Side-chain edits in a nanobody designed against a DUF2917 domain-containing protein

The target is a DUF2917 domain-containing protein from Xanthomonadales.

Target sequence: MGLSDAPIASRAKGTISGWEPGTEFSLENGQVWKVLKGKLRLDSPRESPEIRVVPGIAGRWFLEVDPELPKARVYRID

Starting nanobody, numbered sequentially along the chain: QVQLQESGGGLVQPGGSLRLSCTASESILSFDSVGWYRQISGKERELVARIIIGDDFADYSDSVKGRFTITRDNTKNTVYLQMNSLKRGDTAVYYCNAARFTPASANKIWGQGTQVTVSS

Predicted structure:
Amino acid sequence: MGLSDAPIASRAKGTISGWEPGTEFSLENGQVWKVLKGKLRLDSPRESPEIRVVPGIAGRWFLEVDPELPKARVYRID
Amino acid sequence: QVQLQESGGGLVQPGGSLRLSCTASESILSFDSVGWYRQISGKERELVARIIIGDDFADYSDSVKGRFTITRDNTKNTVYLQMNSLKRGDTAVYYCNAARFTPASANKIWGQGTQVTVSS
């Protein structure tokens, strides 16, 4: 992926109950992101949630399902 | 126009080894990922292994973990797939792939494919 300062906002397809390394997030914008690091179980499933993929340091990307919860480190695979 | 040239396919017995090579016409560091997919006859093309360039991370399908190793030589713009302990189920056309992403699109480049046949 080229360098970008801007977060990417989209709805996720389907239900998110959590994630772990290897989890794939298919987004309505056509992008697919895969979890490199991070594991989280949500206390309740989120149906087609609005999510953000945000840039971090050193060219890393993080997927945010909820701004108050830890993010998943992700890479794009579509 | 970027081109990918594969080599190293062939006929091998079960339990044998092959090494595939894929040379790009430009620096592989310019891509977000480089790797290998395969198409088993009658099935859709599937991931085998890829290097996520920015993370320096090798992503393997479960079916090849522990048997296949993807590596690269940046000075030769070449990606290698070492295939050990080959099984009849690994018979497929193997395609080199490179991907470059923008927010709006994915630009994917494919090689022509190389046949790997595992048979006694």
């Amino acid at each position: 992926m080229g360098l970008s300062d801007a977060p990417i906002a989209s709805r996720a397809k389907g239900t998110i109950s959590g994630w772990e390394p290897g989890t794939e997030f298919s987004l309505e914008n056509g992008q697919v992101w895969k979890v490199l690091k991070g594991k989280l179980r949500l206390d309740s499933p989120r149906e087609s949630p609005e999510i953000r993929v945000v840039p971090g340091i050193a060219g890393r990307w993080f997927l945010e399902v909820d701004p108050e919860l830890p993010k998943a480190r992700v890479y794009r695979i579509d | 126009q970027v081109q990918l040239q594969e080599s190293g396919g062939g006929l091998v017995q079960p339990g044998g080894s092959l090494r595939l090579s894929c040379t790009a016409s430009e620096s592989i560091l310019s891509f977000d990922s480089v790797g290998w997919y395969r198409q088993i006859s009658g099935k859709e093309r599937e991931l085998v292994a890829r290097i996520i360039i920015g993370d320096d991370f090798a992503d393997y399908s479960d079916s090849v973990k522990g048997r296949f190793t993807i590596t690269r030589d940046n000075t030769k713009n070449t990606v290698y797939l070492q295939m050990n302990s080959l099984k009849r189920g690994d018979t497929a056309v193997y395609y080199c792939n490179a991907a470059r992403f923008t927010p709006a699109s994915a630009n994917k480049i494919w090689g022509q494919g190389t046949q790997v046949t595992v048979s006694s």

All structures described here are computed, and each effect is a prediction from the modelled interface rather than a measurement.

Round 1. The predicted effect of Phe101Thr, in the binder's CDR3, is strongly negative. Phenylalanine rests against target Met1, Arg76, Ile77 and Asp78, whereas the threonine variant cannot be placed reliably. A small polar side chain probably cannot cover the same surface.

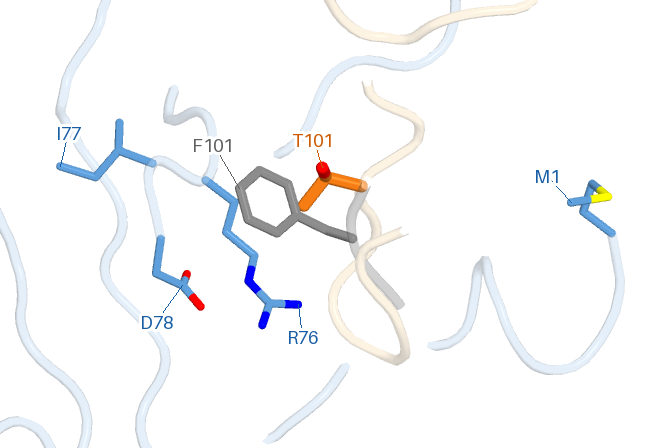
Phe101Thr near target Met1, Arg76, Ile77 and Asp78, with the old side chain gray, the new one orange and target residues blue. Each close-up shows one of several predicted models, with close polar atoms joined by dashes; the text goes by what most predictions agree on, which may be fewer bonds.

Round 2. Asp32Asn in CDR1 and Ala106Val in CDR3 together have a strongly negative predicted effect. Binder Asp32 hydrogen-bonds to the backbone of target Met1, while Ala106 only grazes target Arg76 and Asp78. No dependable complex emerges, and either the lost charge or the added bulk could be responsible.

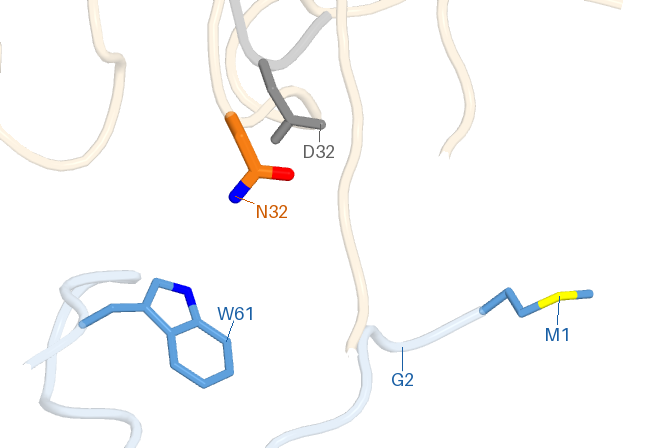
Asp32Asn with target Met1, Gly2 and Trp61.

Round 3. For Phe57Trp, in CDR2, the prediction is strongly negative. The original ring lies on Leu36 and Tyr75, both in target strands. Tryptophan leaves the binding mode uncertain, suggesting that its double ring fits this hydrophobic patch poorly.

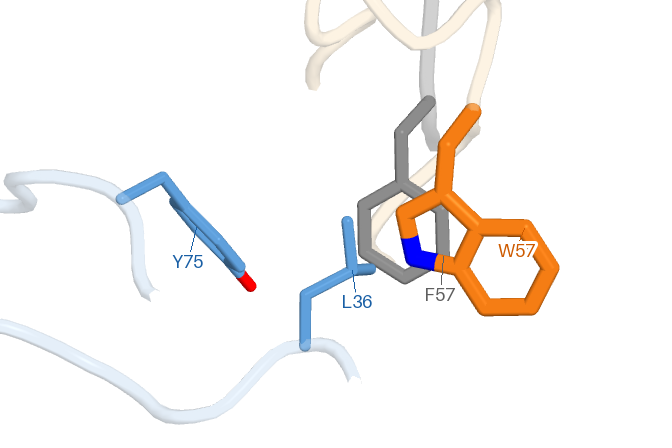
Phe57Trp beside target Leu36 and Tyr75.

Round 4. Pairing Ile52Leu in CDR2 with Thr102Ile in CDR3 has a negative predicted effect. The binder shifts. Its Leu52 still meets target Tyr75, but position 102 trades a backbone hydrogen bond to target Arg76 for packing against Ile8 and Trp61. Binder Phe57 loses Tyr75, while Arg50 leaves target Lys34 and Ile77 for Tyr75 and the Arg76 backbone. Binder Asp32 gains a hydrogen bond to Trp61, but the new contacts apparently do not repay the losses.

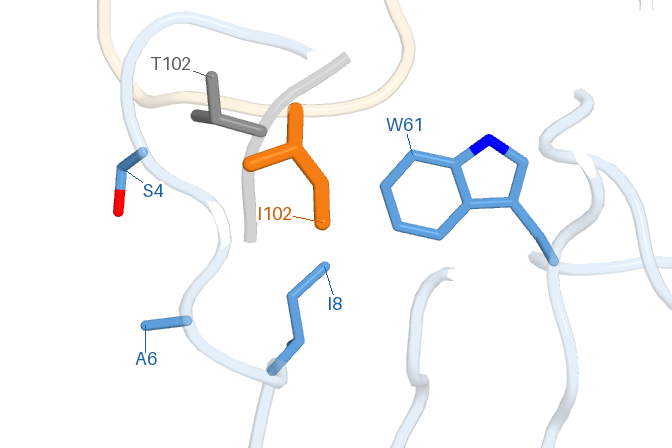
Thr102Ile with target Ser4, Ala6, Ile8 and Trp61, the old binder superimposed on the new pose.

Round 5. With Asp55Glu in CDR2 and Ala106Ser in CDR3, the predicted effect is positive. Glutamate preserves both the packing on target Leu36 and the salt bridge to Arg73. Serine turns a glancing contact into a hydrogen bond with the backbone of target Asp78. That bond is a plausible source of the gain, though glutamate's longer reach may also help. Both edits enter the baseline.

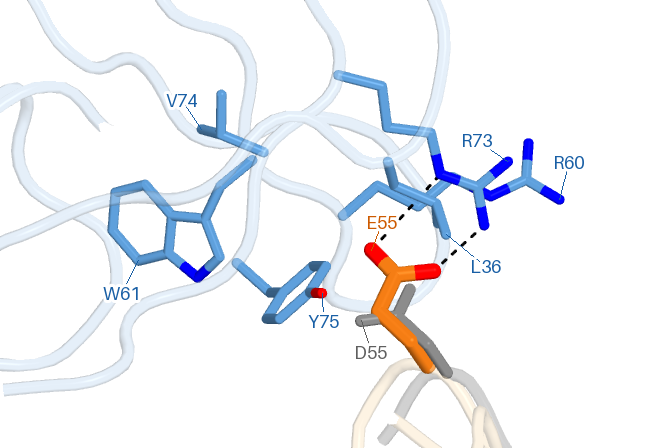
Asp55Glu among target Leu36, Arg60, Trp61, Arg73, Val74 and Tyr75.

Round 6. Phe57Tyr is predicted to be essentially neutral. Tyrosine covers target Leu36 and Tyr75 as phenylalanine does, although binder Asp59 stops packing against Tyr75. A single aromatic ring seems to suffice, with the hydroxyl adding no evident benefit. The baseline keeps phenylalanine.

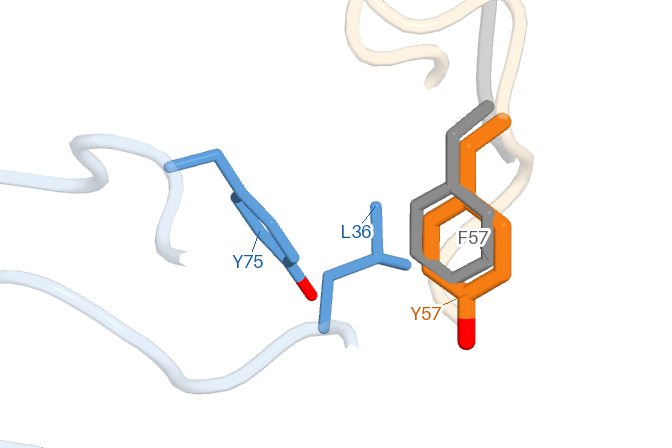
Phe57Tyr beside target Leu36 and Tyr75.

Round 7. The CDR2 edits Phe57Lys and Asp59Ile give a strongly negative prediction, with no trustworthy pose. They put a charge in place of the ring on target Leu36 and Tyr75, and remove a carboxylate that pairs with target Lys34 and hydrogen-bonds to Tyr75. Either mismatch could be damaging.

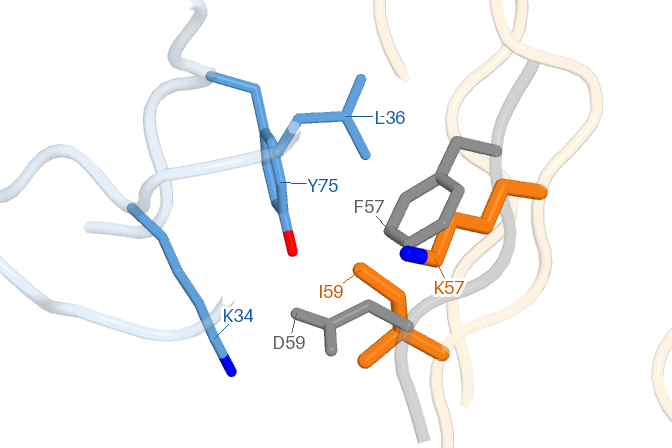
Asp59Ile and Phe57Lys with target Lys34, Leu36 and Tyr75.

Round 8. On its own, Asp59Asn has a negative predicted effect. Asparagine retains the hydrogen bond and packing with target Tyr75 but loses the salt bridge to Lys34. Since the two side chains are so similar in shape, the charge itself appears to matter.

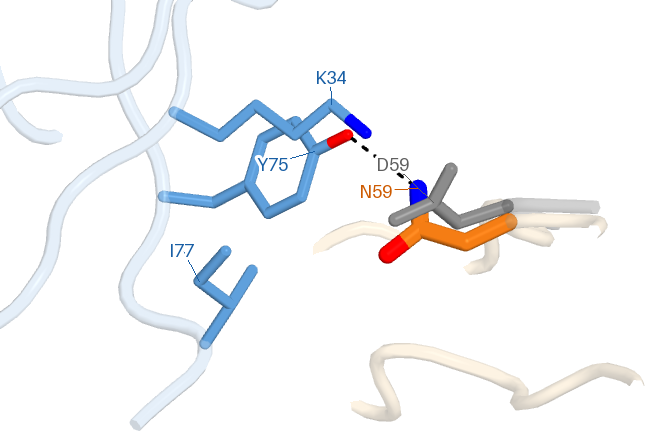
Asp59Asn with target Lys34, Tyr75 and Ile77.

Round 9. Val34Ile in CDR1 accompanies Thr102Ser, Pro103Arg and Ala104Asp in CDR3, and the predicted effect is positive. Binder positions 34 and 104 make no persistent target contact before or after, and Ser102 preserves the backbone hydrogen bond to target Arg76. Arg103 keeps proline's backbone bond to target Gln31, while its long side chain adds hydrogen bonds to the backbone of Ala6 and Pro7 in a target loop. These may explain the gain, although arginine is not tested alone. All four edits are carried forward.

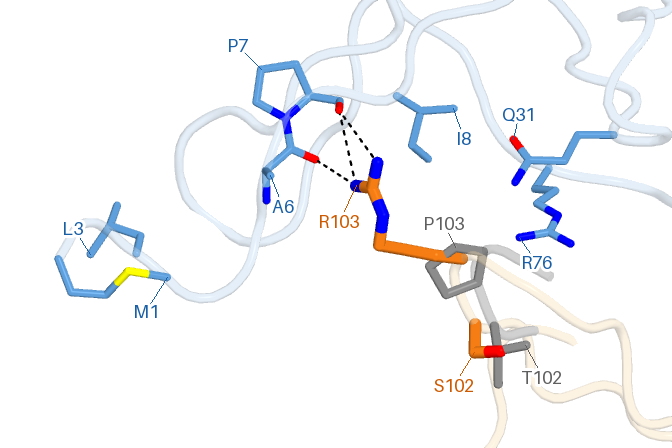
Pro103Arg and Thr102Ser with target Met1, Leu3, Ala6, Pro7, Ile8, Gln31 and Arg76.

Round 10. The prediction is strongly negative for the CDR3 combination Phe101Leu, Arg103Asn, Ser106Leu and Lys108Thr. It removes the ring lying on target Arg76, Ile77 and Asp78, shortens the side chain reaching Ala6 and Pro7, and replaces two hydrogen-bond donors to the Asp78 backbone. The complex cannot be modelled with confidence, and no one edit can be blamed.

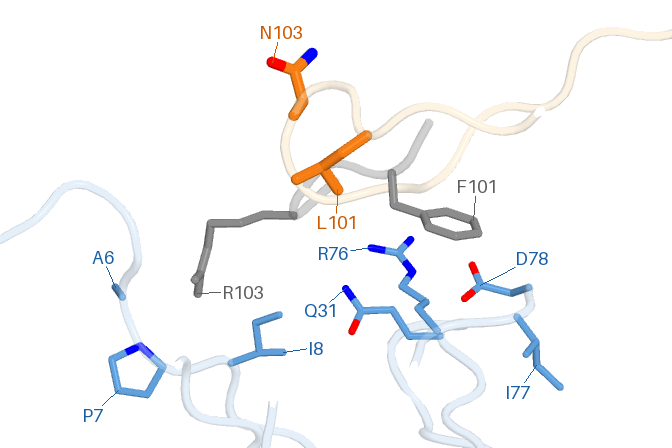
Phe101Leu and Arg103Asn with target Ala6, Pro7, Ile8, Gln31, Arg76, Ile77 and Asp78, the variant superimposed on the earlier pose.

Round 11. Gly54Ala, in CDR2, has a positive predicted effect. Glycine makes no lasting contact, whereas alanine's methyl group settles against Gly59 in a target loop. It probably fills a small gap, and may also restrain the binder's loop. Ala54 joins the baseline.

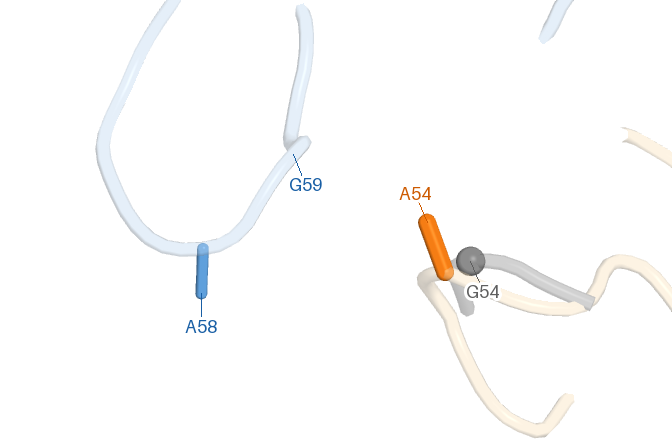
Gly54Ala beside target Ala58 and Gly59.

Round 12. Combining Glu55Gln and Phe57Trp in CDR2 with Arg103Asp and Ser105Glu in CDR3 yields a strongly negative predicted effect. The binder adopts another pose. Its positions 55 and 57 abandon target Leu36, Arg73 and Tyr75 for the stretch from Asp5 to Pro7. Binder Asp103 moves to target Lys37 and Gly38, and Glu105 only brushes Pro70, losing the backbone bond to Arg76. Tryptophan alone was disruptive in round 3, so the cost of the charge changes remains unclear.

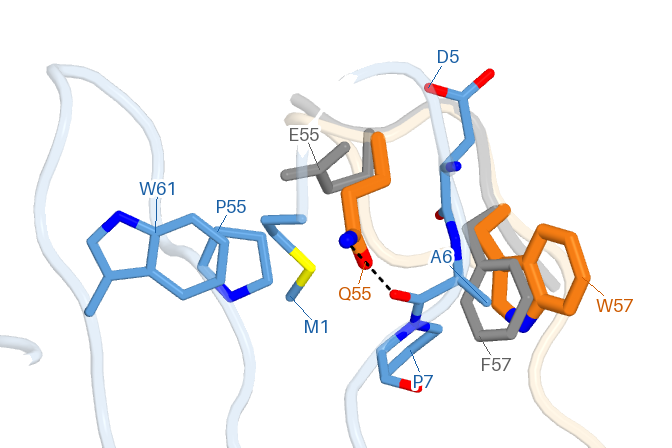
Glu55Gln and Phe57Trp with target Met1, Asp5, Ala6, Pro7, Pro55 and Trp61, the old binder superimposed on the new pose.

Round 13. Glu55Asp, Arg103Pro, Asp104Ala and Ser106Ala restore four starting residues, and the predicted effect is strongly negative. Binder Asp55 still engages target Leu36 and Arg73, and position 104 remains without a steady partner. Pro103, however, loses the hydrogen bonds to target Ala6, Pro7 and Gln31 and the packing that arginine now makes on Ile8. Ala106 loses the bond to target Asp78. The pattern points to positions 103 and 106 without separating them.

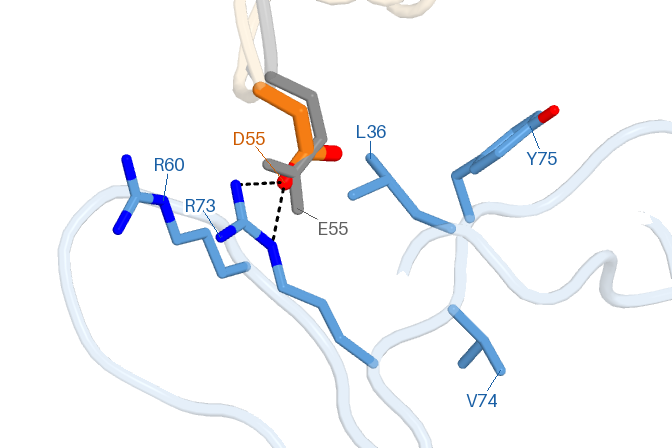
Glu55Asp among target Leu36, Arg60, Arg73, Val74 and Tyr75.

Round 14. For Ala54Ile and Glu55Trp in CDR2, together with Phe101Lys and Ser106Gln in CDR3, the prediction is strongly negative. No reliable pose is found. Possible causes include crowding at target Gly59 or Asp78, loss of the Arg73 salt bridge, and a positive charge replacing the ring beside target Arg76.

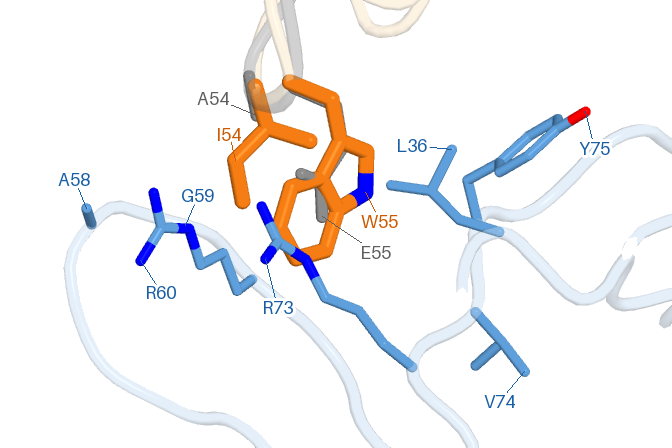
Glu55Trp and Ala54Ile with target Leu36, Ala58, Gly59, Arg60, Arg73, Val74 and Tyr75, the variant superimposed on the earlier pose.

Round 15. Ile52Leu, now made alone, has a strongly negative predicted effect. Isoleucine packs against target Tyr75, but its isomer leaves the binder's placement unresolved. Branching close to the backbone may matter here. Leucine does reach Tyr75 in the shifted pose of round 4, however, so the contacts do not fully explain the severity.

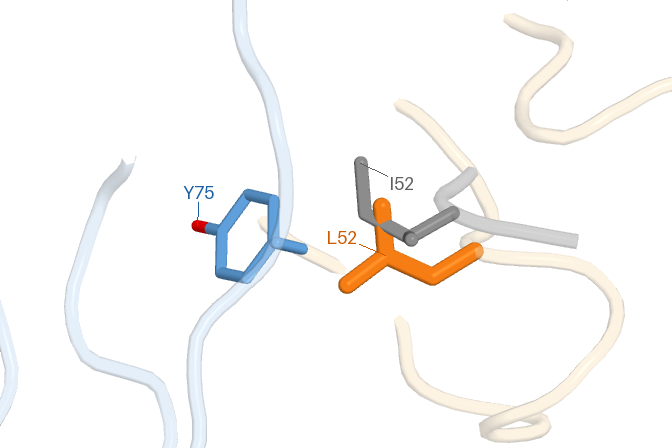
Ile52Leu beside target Tyr75.

Round 16. The predicted effect of Ile52Tyr in CDR2 with Ser106His in CDR3 is strongly negative. The binder docks differently: its Tyr52 leaves target Tyr75 for Phe62 and Lys71, and His106 exchanges the Asp78 hydrogen bond for packing on target Leu40 and Pro70. One or both rings may be too large for the original arrangement.

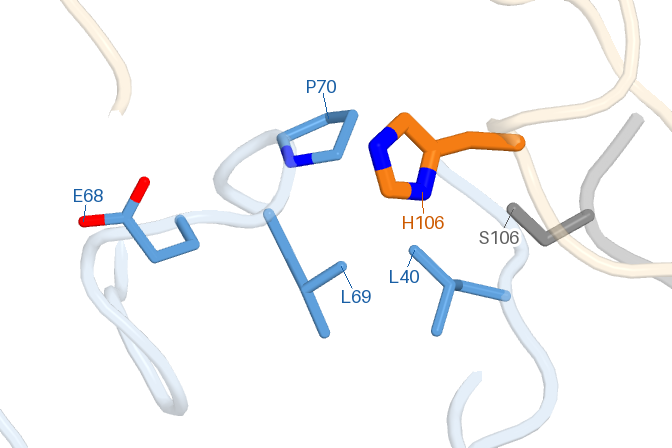
Ser106His with target Leu40, Glu68, Leu69 and Pro70, the old binder superimposed on the new pose.

The best design is the baseline from round 11, carrying Val34Ile, Gly54Ala, Asp55Glu, Thr102Ser, Pro103Arg, Ala104Asp and Ala106Ser. Its interface is modelled with confidence, and its predicted improvement over the start is large.

Final sequence: QVQLQESGGGLVQPGGSLRLSCTASESILSFDSIGWYRQISGKERELVARIIIAEDFADYSDSVKGRFTITRDNTKNTVYLQMNSLKRGDTAVYYCNAARFSRDSSNKIWGQGTQVTVSS

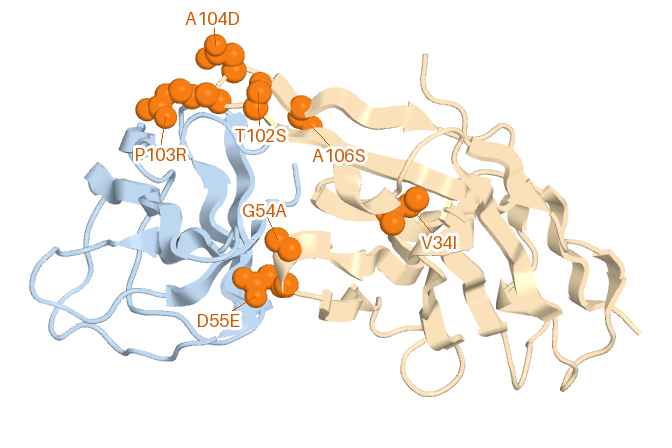
The final complex, with the target pale blue, the binder pale orange and side chains that differ from the start shown as orange spheres.

Against this target, the predictions favor a CDR2 that combines close hydrophobic packing with acidic side chains. Binder Ile52 sits on target Tyr75, and phenylalanine or tyrosine at 57 covers Leu36 and Tyr75. An acid at binder position 55 pairs with target Arg73, binder Asp59 pairs with Lys34, and the small Ala54 meets Gly59.

In CDR3, they favor binder Phe101 across target Arg76, Ile77 and Asp78, with backbone hydrogen bonds from positions 102 and 105 to Arg76. Binder Ser106 and Lys108 supply donors to the Asp78 backbone, and the long Arg103 reaches the target's Ala6 to Ile8 segment, although these three are never tested singly.

The predictions argue against leucine at binder position 52, tryptophan at 57, a neutral amide at 59 and threonine at 101. Larger residues at 106 also appear unpromising, though that evidence comes only from combined edits.